Engineer: Which surface does this 89-residue minibinder cover on our target, an SCP-2 family sterol carrier protein from Endozoicomonas?

The target: MSTVAEIIESMKTRFNADAAAGLDEVFQFDIEDADTYHLVIKDGNFDIVAGVHDDPSVTLIMDSETMVGVMSGEMDGMQAFMMGKLRAEGNMMLATKLNALFPN

The starting binder: SRVEEIAREMMRIARELIRDNPNIEPNLRSLAKQVIDSLEKGELSREHFELIKIVFSPFVEKFKDAPEKFRRRLERLRDLSKEAVDELN

The two are predicted to dock like this:
């Protein structure tokens, strides 16, 4: 069973630089029962950093089970969003790009 | 242009949705705000309208039993986004 930390590490190997072309954005993962992380995408590169960012482009709010399920592909992200398990603040259209940025 | 007319109508409806429904579901409020902000900034690409259509369609189904005025606004937003996609093909 994957933890948030394990999913974060797996994301580092899954990054699709082609999908990141032209993006200069910060995704914040506000995980209710785990550490907060932020993902910085810039110039076809990414960095995943523990902690709160001062000005994220989008903040995704969810518990650790939902984070692991959605980012592993075991849970449908749109379904989680519709059920309220995943909430979004800011530029939420960016959230639709996560699957292309970190394909399973 | 027709797409610009569609965008103005979508922004108007999204503003009304937020204004008239202070207890609106938080993700739907965020989506409505994103529609306003993105279209004001001139994001009128086919891909952008397709994303709006895709995200709004499940909300139309989720709220199919809501009061008629609320439901029709959601339906109109979905339908306008589809029309914009069709205009940009």
């Amino acid at each position: 069973m994957s933890t948030v930390a394990e999913i974060i590490e797996s994301m580092k190997t899954r990054f699709n630089a082609d999908a990141a072309a032209g993006l200069d954005e910060v995704f914040q993962f506000d995980i209710e029962d785990a550490d907060t992380y932020h993902l910085v995408i810039k110039d076809g590169n990414f960095d995943i950093v523990a902690g709160v960012h001062d000005d994220p482009s989008v903040t995704l709010i969810m518990d650790s089970e939902t984070m692991v399920g959605v980012m592993s592909g075991e849970m449908d992200g749109m379904q989680a969003f519709m059920m309220g398990k995943l909430r979004a603040e800011g530029n939420m259209m960016l959230a639709t790009k996560l699957n292309a940025l970190f394909p399973n | 242009s027709r797409v610009e007319e569609i965008a103005r109508e979508m922004m108007r409806i999204a503003r009304e949705l937020i204004r008239d429904n202070p207890n609106i579901e938080p993700n739907l409020r965020s989506l409505a705000k994103q529609v306003i902000d993105s279209l004001e900034k001139g994001e009128l690409s086919r891909e952008h309208f397709e994303l709006i259509k895709i995200v709004f369609s499940p909300f139309v189904e989720k709220f199919k039993d809501a009061p008629e005025k609320f439901r029709r606004r959601l339906e109109r937003l979905r339908d306008l986004s589809k029309e914009a996609v069709d205009e940009l093909n």

Analyst: Its second and third helices cover a methionine-rich patch, running from the target's F81 and M82 through a short strand around A88 to M92 and M93. All structures and outcomes here are computed, not measured.

Engineer: The starting binder is our baseline. Its Q34 rests on target N91, M92 and M93, and its F59 on F81 and M82. Is Q34R+F59K a good idea?

Analyst: A bad one: predicted binding drops sharply, and no reliable pose emerges. Positive charges probably suit this greasy surface poorly, though either swap could be responsible.

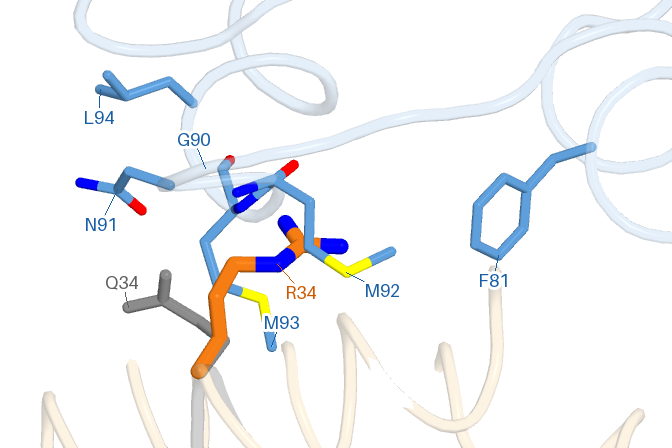
Q34R laid onto the earlier pose near target N91, M92 and M93, with the old side chain gray, the new orange and target residues blue. Only one of the repeated predictions is pictured each time, with dashes for its possible hydrogen bonds; some don't hold up in repeat predictions, and the text doesn't count them.

Engineer: Binder E43, in a loop, makes no lasting target contact. How does E43K compare?

Analyst: It is predicted to bind much like the baseline. Lysine makes no lasting contact either, which likely explains why reversing the charge matters little.

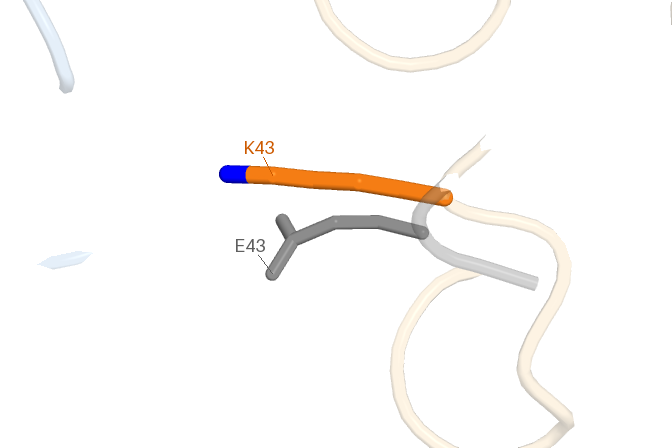
E43K, with no target residue close enough to draw.

Engineer: Binder L31 touches target M92, and F59 touches F81 and M82. Does L31I+F59M bind less well?

Analyst: Yes, less well in the prediction, and its pose is uncertain. Both swaps stay hydrophobic, so shape may matter, but their effects can't be separated.

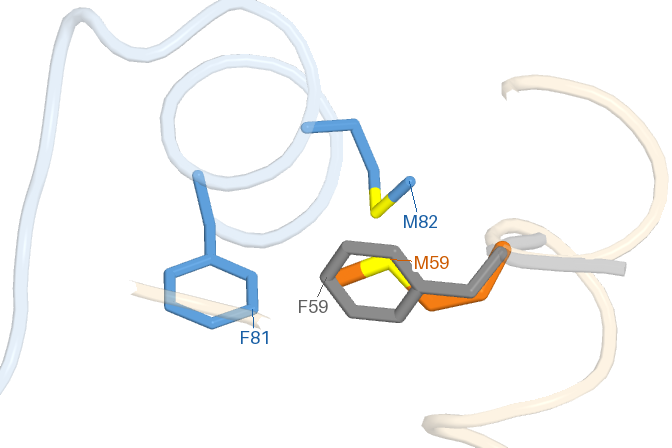
F59M beside target F81 and M82.

Engineer: Binder S30 hydrogen-bonds to the target's A88 backbone and touches M92. Does S30M+F59L, which also removes the ring against F81 and M82, cost us anything?

Analyst: Yes, a great deal of predicted binding, with no dependable pose. Methionine can't replace serine's hydroxyl, and leucine may cover less than phenylalanine.

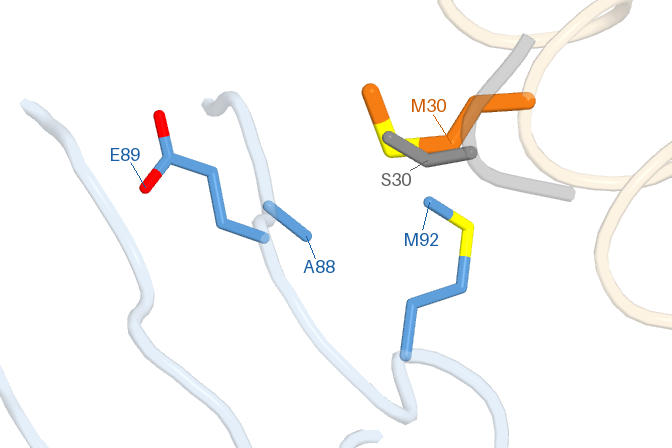
S30M near target A88, E89 and M92.

Engineer: What would you expect from Q34Y+I52L? Binder Q34 lies against target N91, M92 and M93, while I52 grazes M93.

Analyst: Expect much stronger binding; this mutant becomes the baseline. Y34 keeps those contacts and hydrogen-bonds to N91, L52 still grazes M93, and binder V55 now meets M93. A ring against methionines is a plausible reason, though neither swap appears alone.

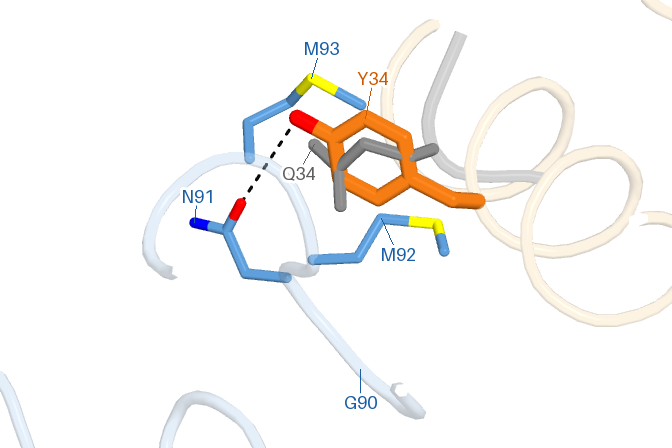
Q34Y beside target N91, M92 and M93.

Engineer: Binder N27 hydrogen-bonds to the backbone of target F81, L86 and A88, and leans on F81 and R87. V55 touches M93. Is N27F+V55I a good idea or bad?

Analyst: Bad: modelled binding falls steeply, and the pose is unresolved. Phenylalanine can't make the amide's hydrogen bonds, a likely cause, although V55I may contribute.

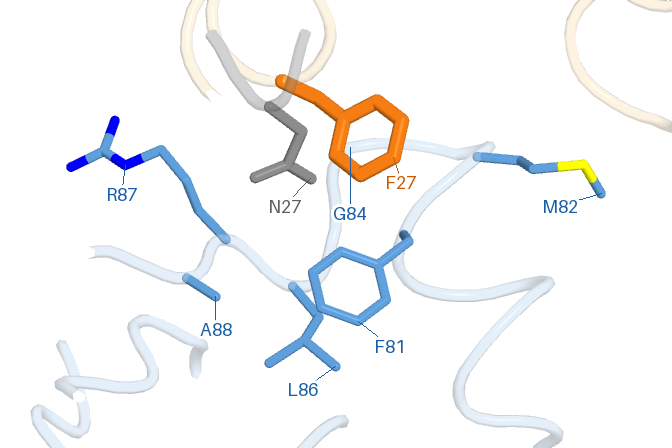
N27F near target F81, L86, R87 and A88.

Engineer: Binder P58 sits against target M82. Describe how P58Y binds.

Analyst: More weakly than the baseline, by prediction. Tyrosine still touches M82, but binder K62 stops packing there and Y34 loses its bond to N91. The large ring may shift the binder.

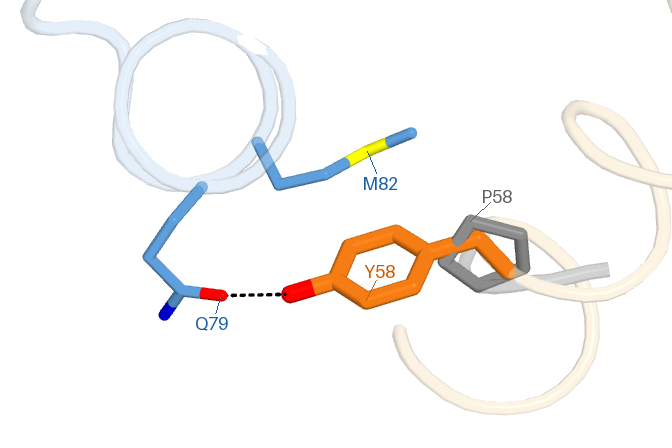
P58Y beside target Q79 and M82.

Engineer: Does L31F, replacing the leucine against target M92, bind less well?

Analyst: No, it is predicted to bind better, and becomes the baseline. F31 stays on M92 and binder H48 reaches M93, although Y34 and V55 leave M93 and Y34 loses its N91 hydrogen bond. The ring perhaps fits M92's sulfur-bearing side chain well enough to compensate.

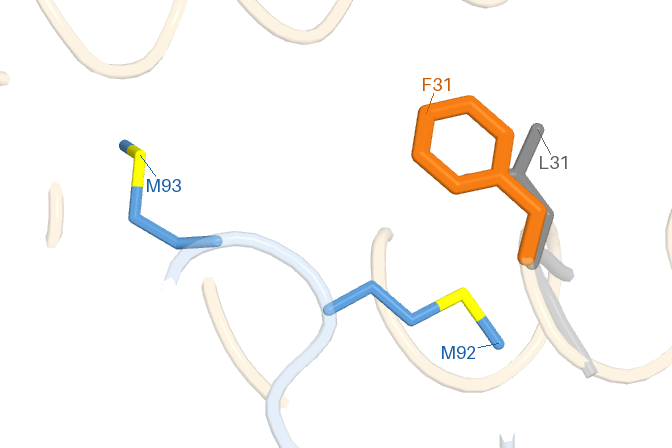
L31F beside target M92 and M93.

Engineer: Binder L51 now touches target M93 and T96. Does L51F cost anything?

Analyst: No, it gains predicted binding, so we carry it forward. F51 keeps those contacts and adds M92, suggesting that the broader side chain spans the neighboring methionines.

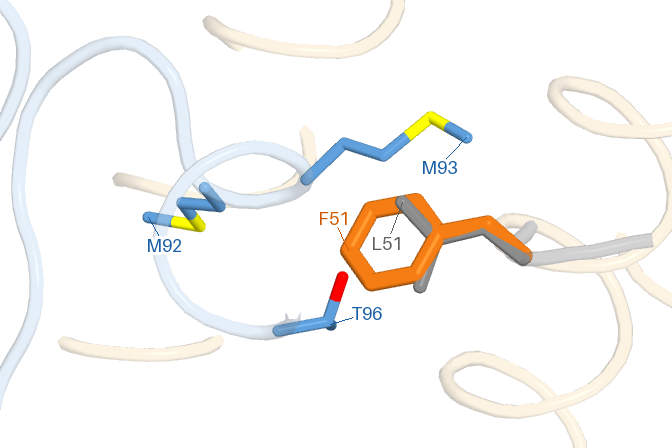
L51F beside target M92, M93 and T96.

Engineer: What would you expect if F51W replaced that ring on M92, M93 and T96?

Analyst: Expect roughly unchanged binding, so F51 stays. Tryptophan touches the same residues, and binder S30 settles against M92. Phenylalanine apparently already covers the useful surface.

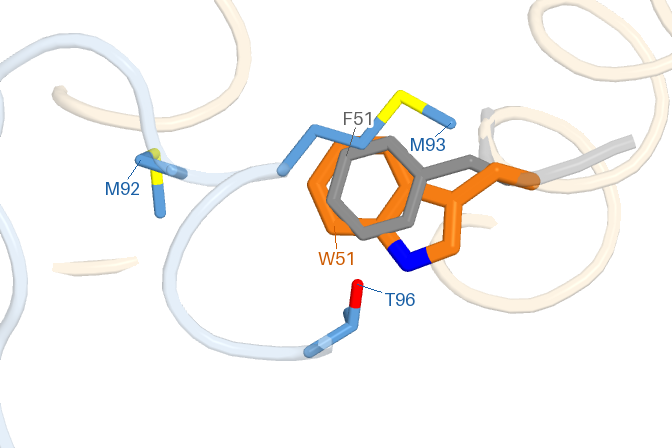
F51W beside target M92, M93 and T96.

Engineer: Binder F31 rests on target M92. Is F31Y a good idea?

Analyst: No, predicted binding plunges. Tyrosine still touches M92, so the contacts don't explain it. Its hydroxyl may be buried without a partner.

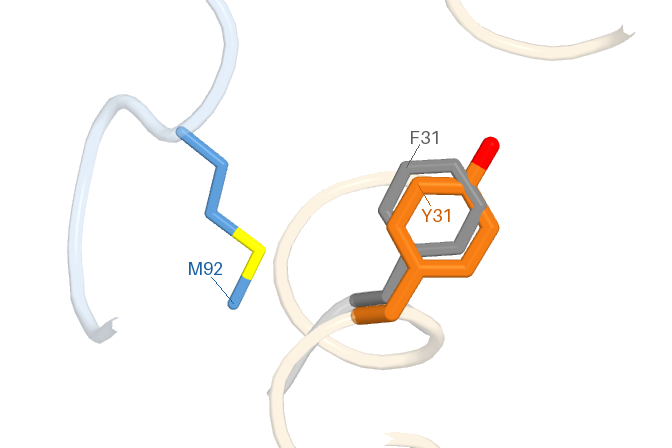
F31Y beside target M92.

Engineer: In this baseline, binder S30 only brushes target A88, E89 and M92. How does S30Q compare?

Analyst: It is computed to bind more weakly. Glutamine brushes the same residues, so its extra length earns nothing and may be awkward beside the strand.

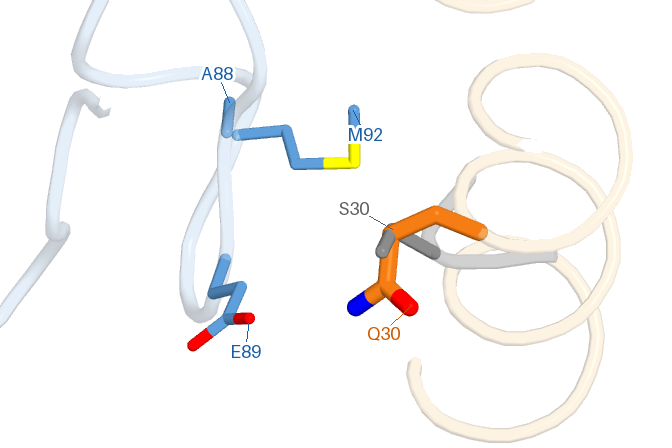
S30Q near target A88, E89 and M92.

Engineer: Binder H48 lies on target M93. Does H48F bind less well?

Analyst: No, about as well in the model, and we keep H48. Phenylalanine only skims M93, so its greater hydrophobicity probably goes unused.

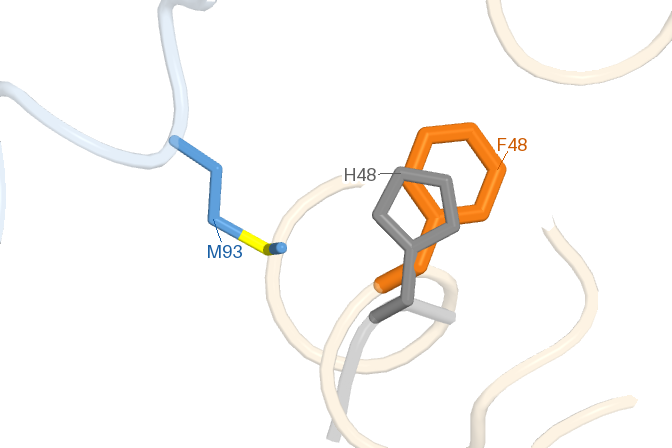
H48F near target M93.

Engineer: Does S30F, at the serine brushing A88, E89 and M92, cost anything?

Analyst: Yes, predicted binding suffers heavily, and no trustworthy pose remains. There is probably too little room for a ring against the target's strand.

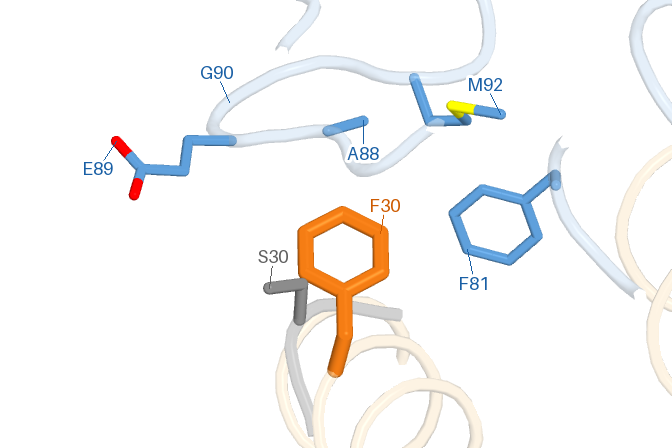
S30F near target A88, E89, G90 and M92.

Engineer: What would you expect from S30M alone, at that same lightly touching serine?

Analyst: Expect much weaker binding. Methionine makes the same faint contacts, which leaves the size of the loss unexplained, but long or bulky side chains seem unwelcome here. This swap could account for much of the earlier S30M+F59L result.

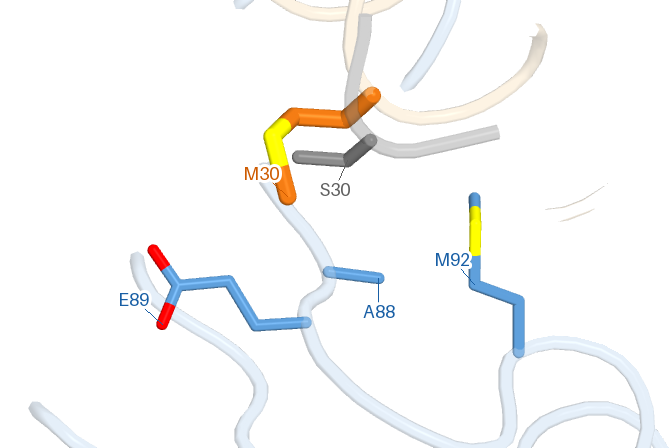
S30M beside target A88, E89 and M92.

Engineer: Binder Y34 touches target N91 and M92, and H48 touches M93. Is Y34H+H48L a good idea or bad?

Analyst: Bad; modelled binding drops. Both positions keep their contacts, and H34 even hydrogen-bonds to the target's G90 backbone. The smaller ring may cover less surface, but H48L could also be responsible.

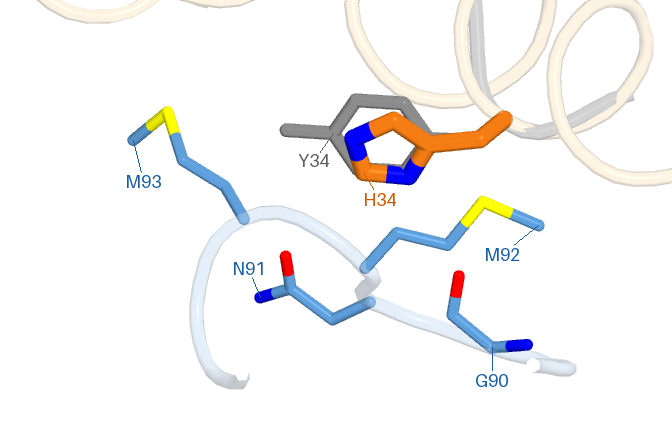
Y34H beside target G90, N91, M92 and M93.

Engineer: Binder S30 skims target A88, E89 and M92, while P58 meets M82. Describe how S30N+P58Q binds.

Analyst: About like the baseline in the prediction, so it isn't adopted. N30 hydrogen-bonds to the A88 backbone and packs against M92, while Q58 touches M78 as well as M82. A short polar residue seems tolerated at 30, though the swaps could offset each other.

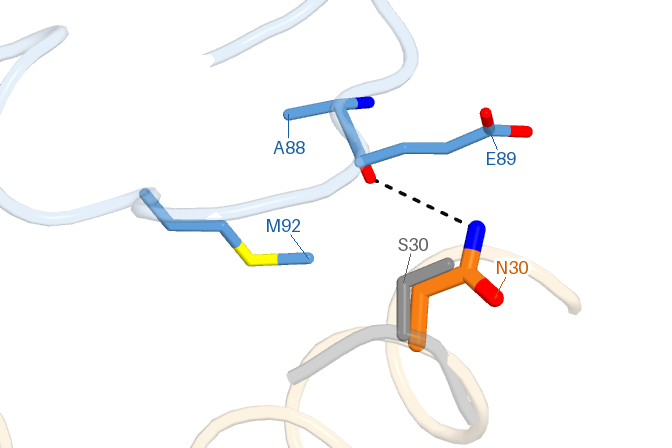
S30N beside target A88, E89 and M92.

Engineer: Binder F59 lies on target F81 and M82, and K62 touches M82 and hydrogen-bonds to its backbone. Does F59Y+K62Y bind less well?

Analyst: Yes, far less well, as predicted by the model. The tyrosines keep the packing and binder V55 reaches M78, but the backbone bond disappears and F31 leaves M92. That lost bond or a buried hydroxyl at 59 might explain it.

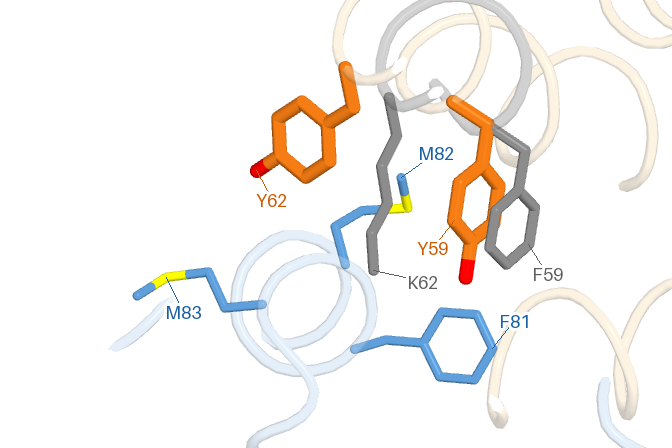
F59Y+K62Y beside target F81, M82 and M83.

Engineer: Which design comes out best, and what does this target want?

Analyst: The one carrying L31F+Q34Y+L51F+I52L, which has a confidently modelled interface and far stronger predicted binding than the start.

Its sequence: SRVEEIAREMMRIARELIRDNPNIEPNLRSFAKYVIDSLEKGELSREHFEFLKIVFSPFVEKFKDAPEKFRRRLERLRDLSKEAVDELN

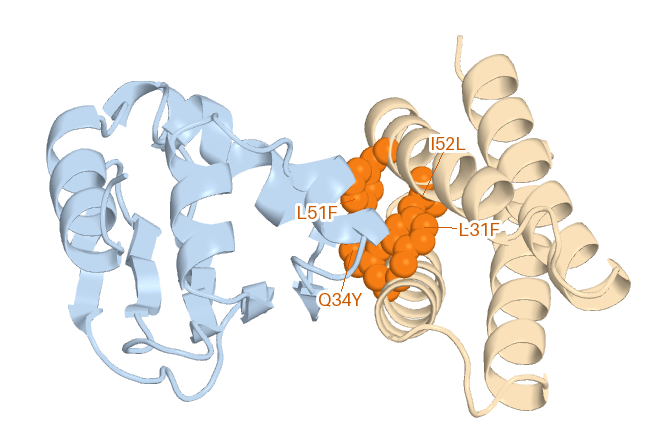
The final complex, with the target pale blue, the binder pale orange and side chains that differ from the start as orange spheres.

Analyst: The predictions favor aromatic rings around the target's M92 and M93: on the binder, phenylalanine at 31, phenylalanine or tryptophan at 51, and probably tyrosine at 34. Binder E47 and H48 also touch M93, though phenylalanine at 48 adds nothing.

They also favor keeping the binder's N27 and K62 for hydrogen bonds to the target's backbone, and F59 against F81 and M82. That evidence is less direct, since those positions only change alongside others.

Binder position 30 does best small and polar, as serine or perhaps asparagine. The predictions argue against long or bulky side chains there, tyrosine at 31 or 58, and positive charges at 34 and 59 together.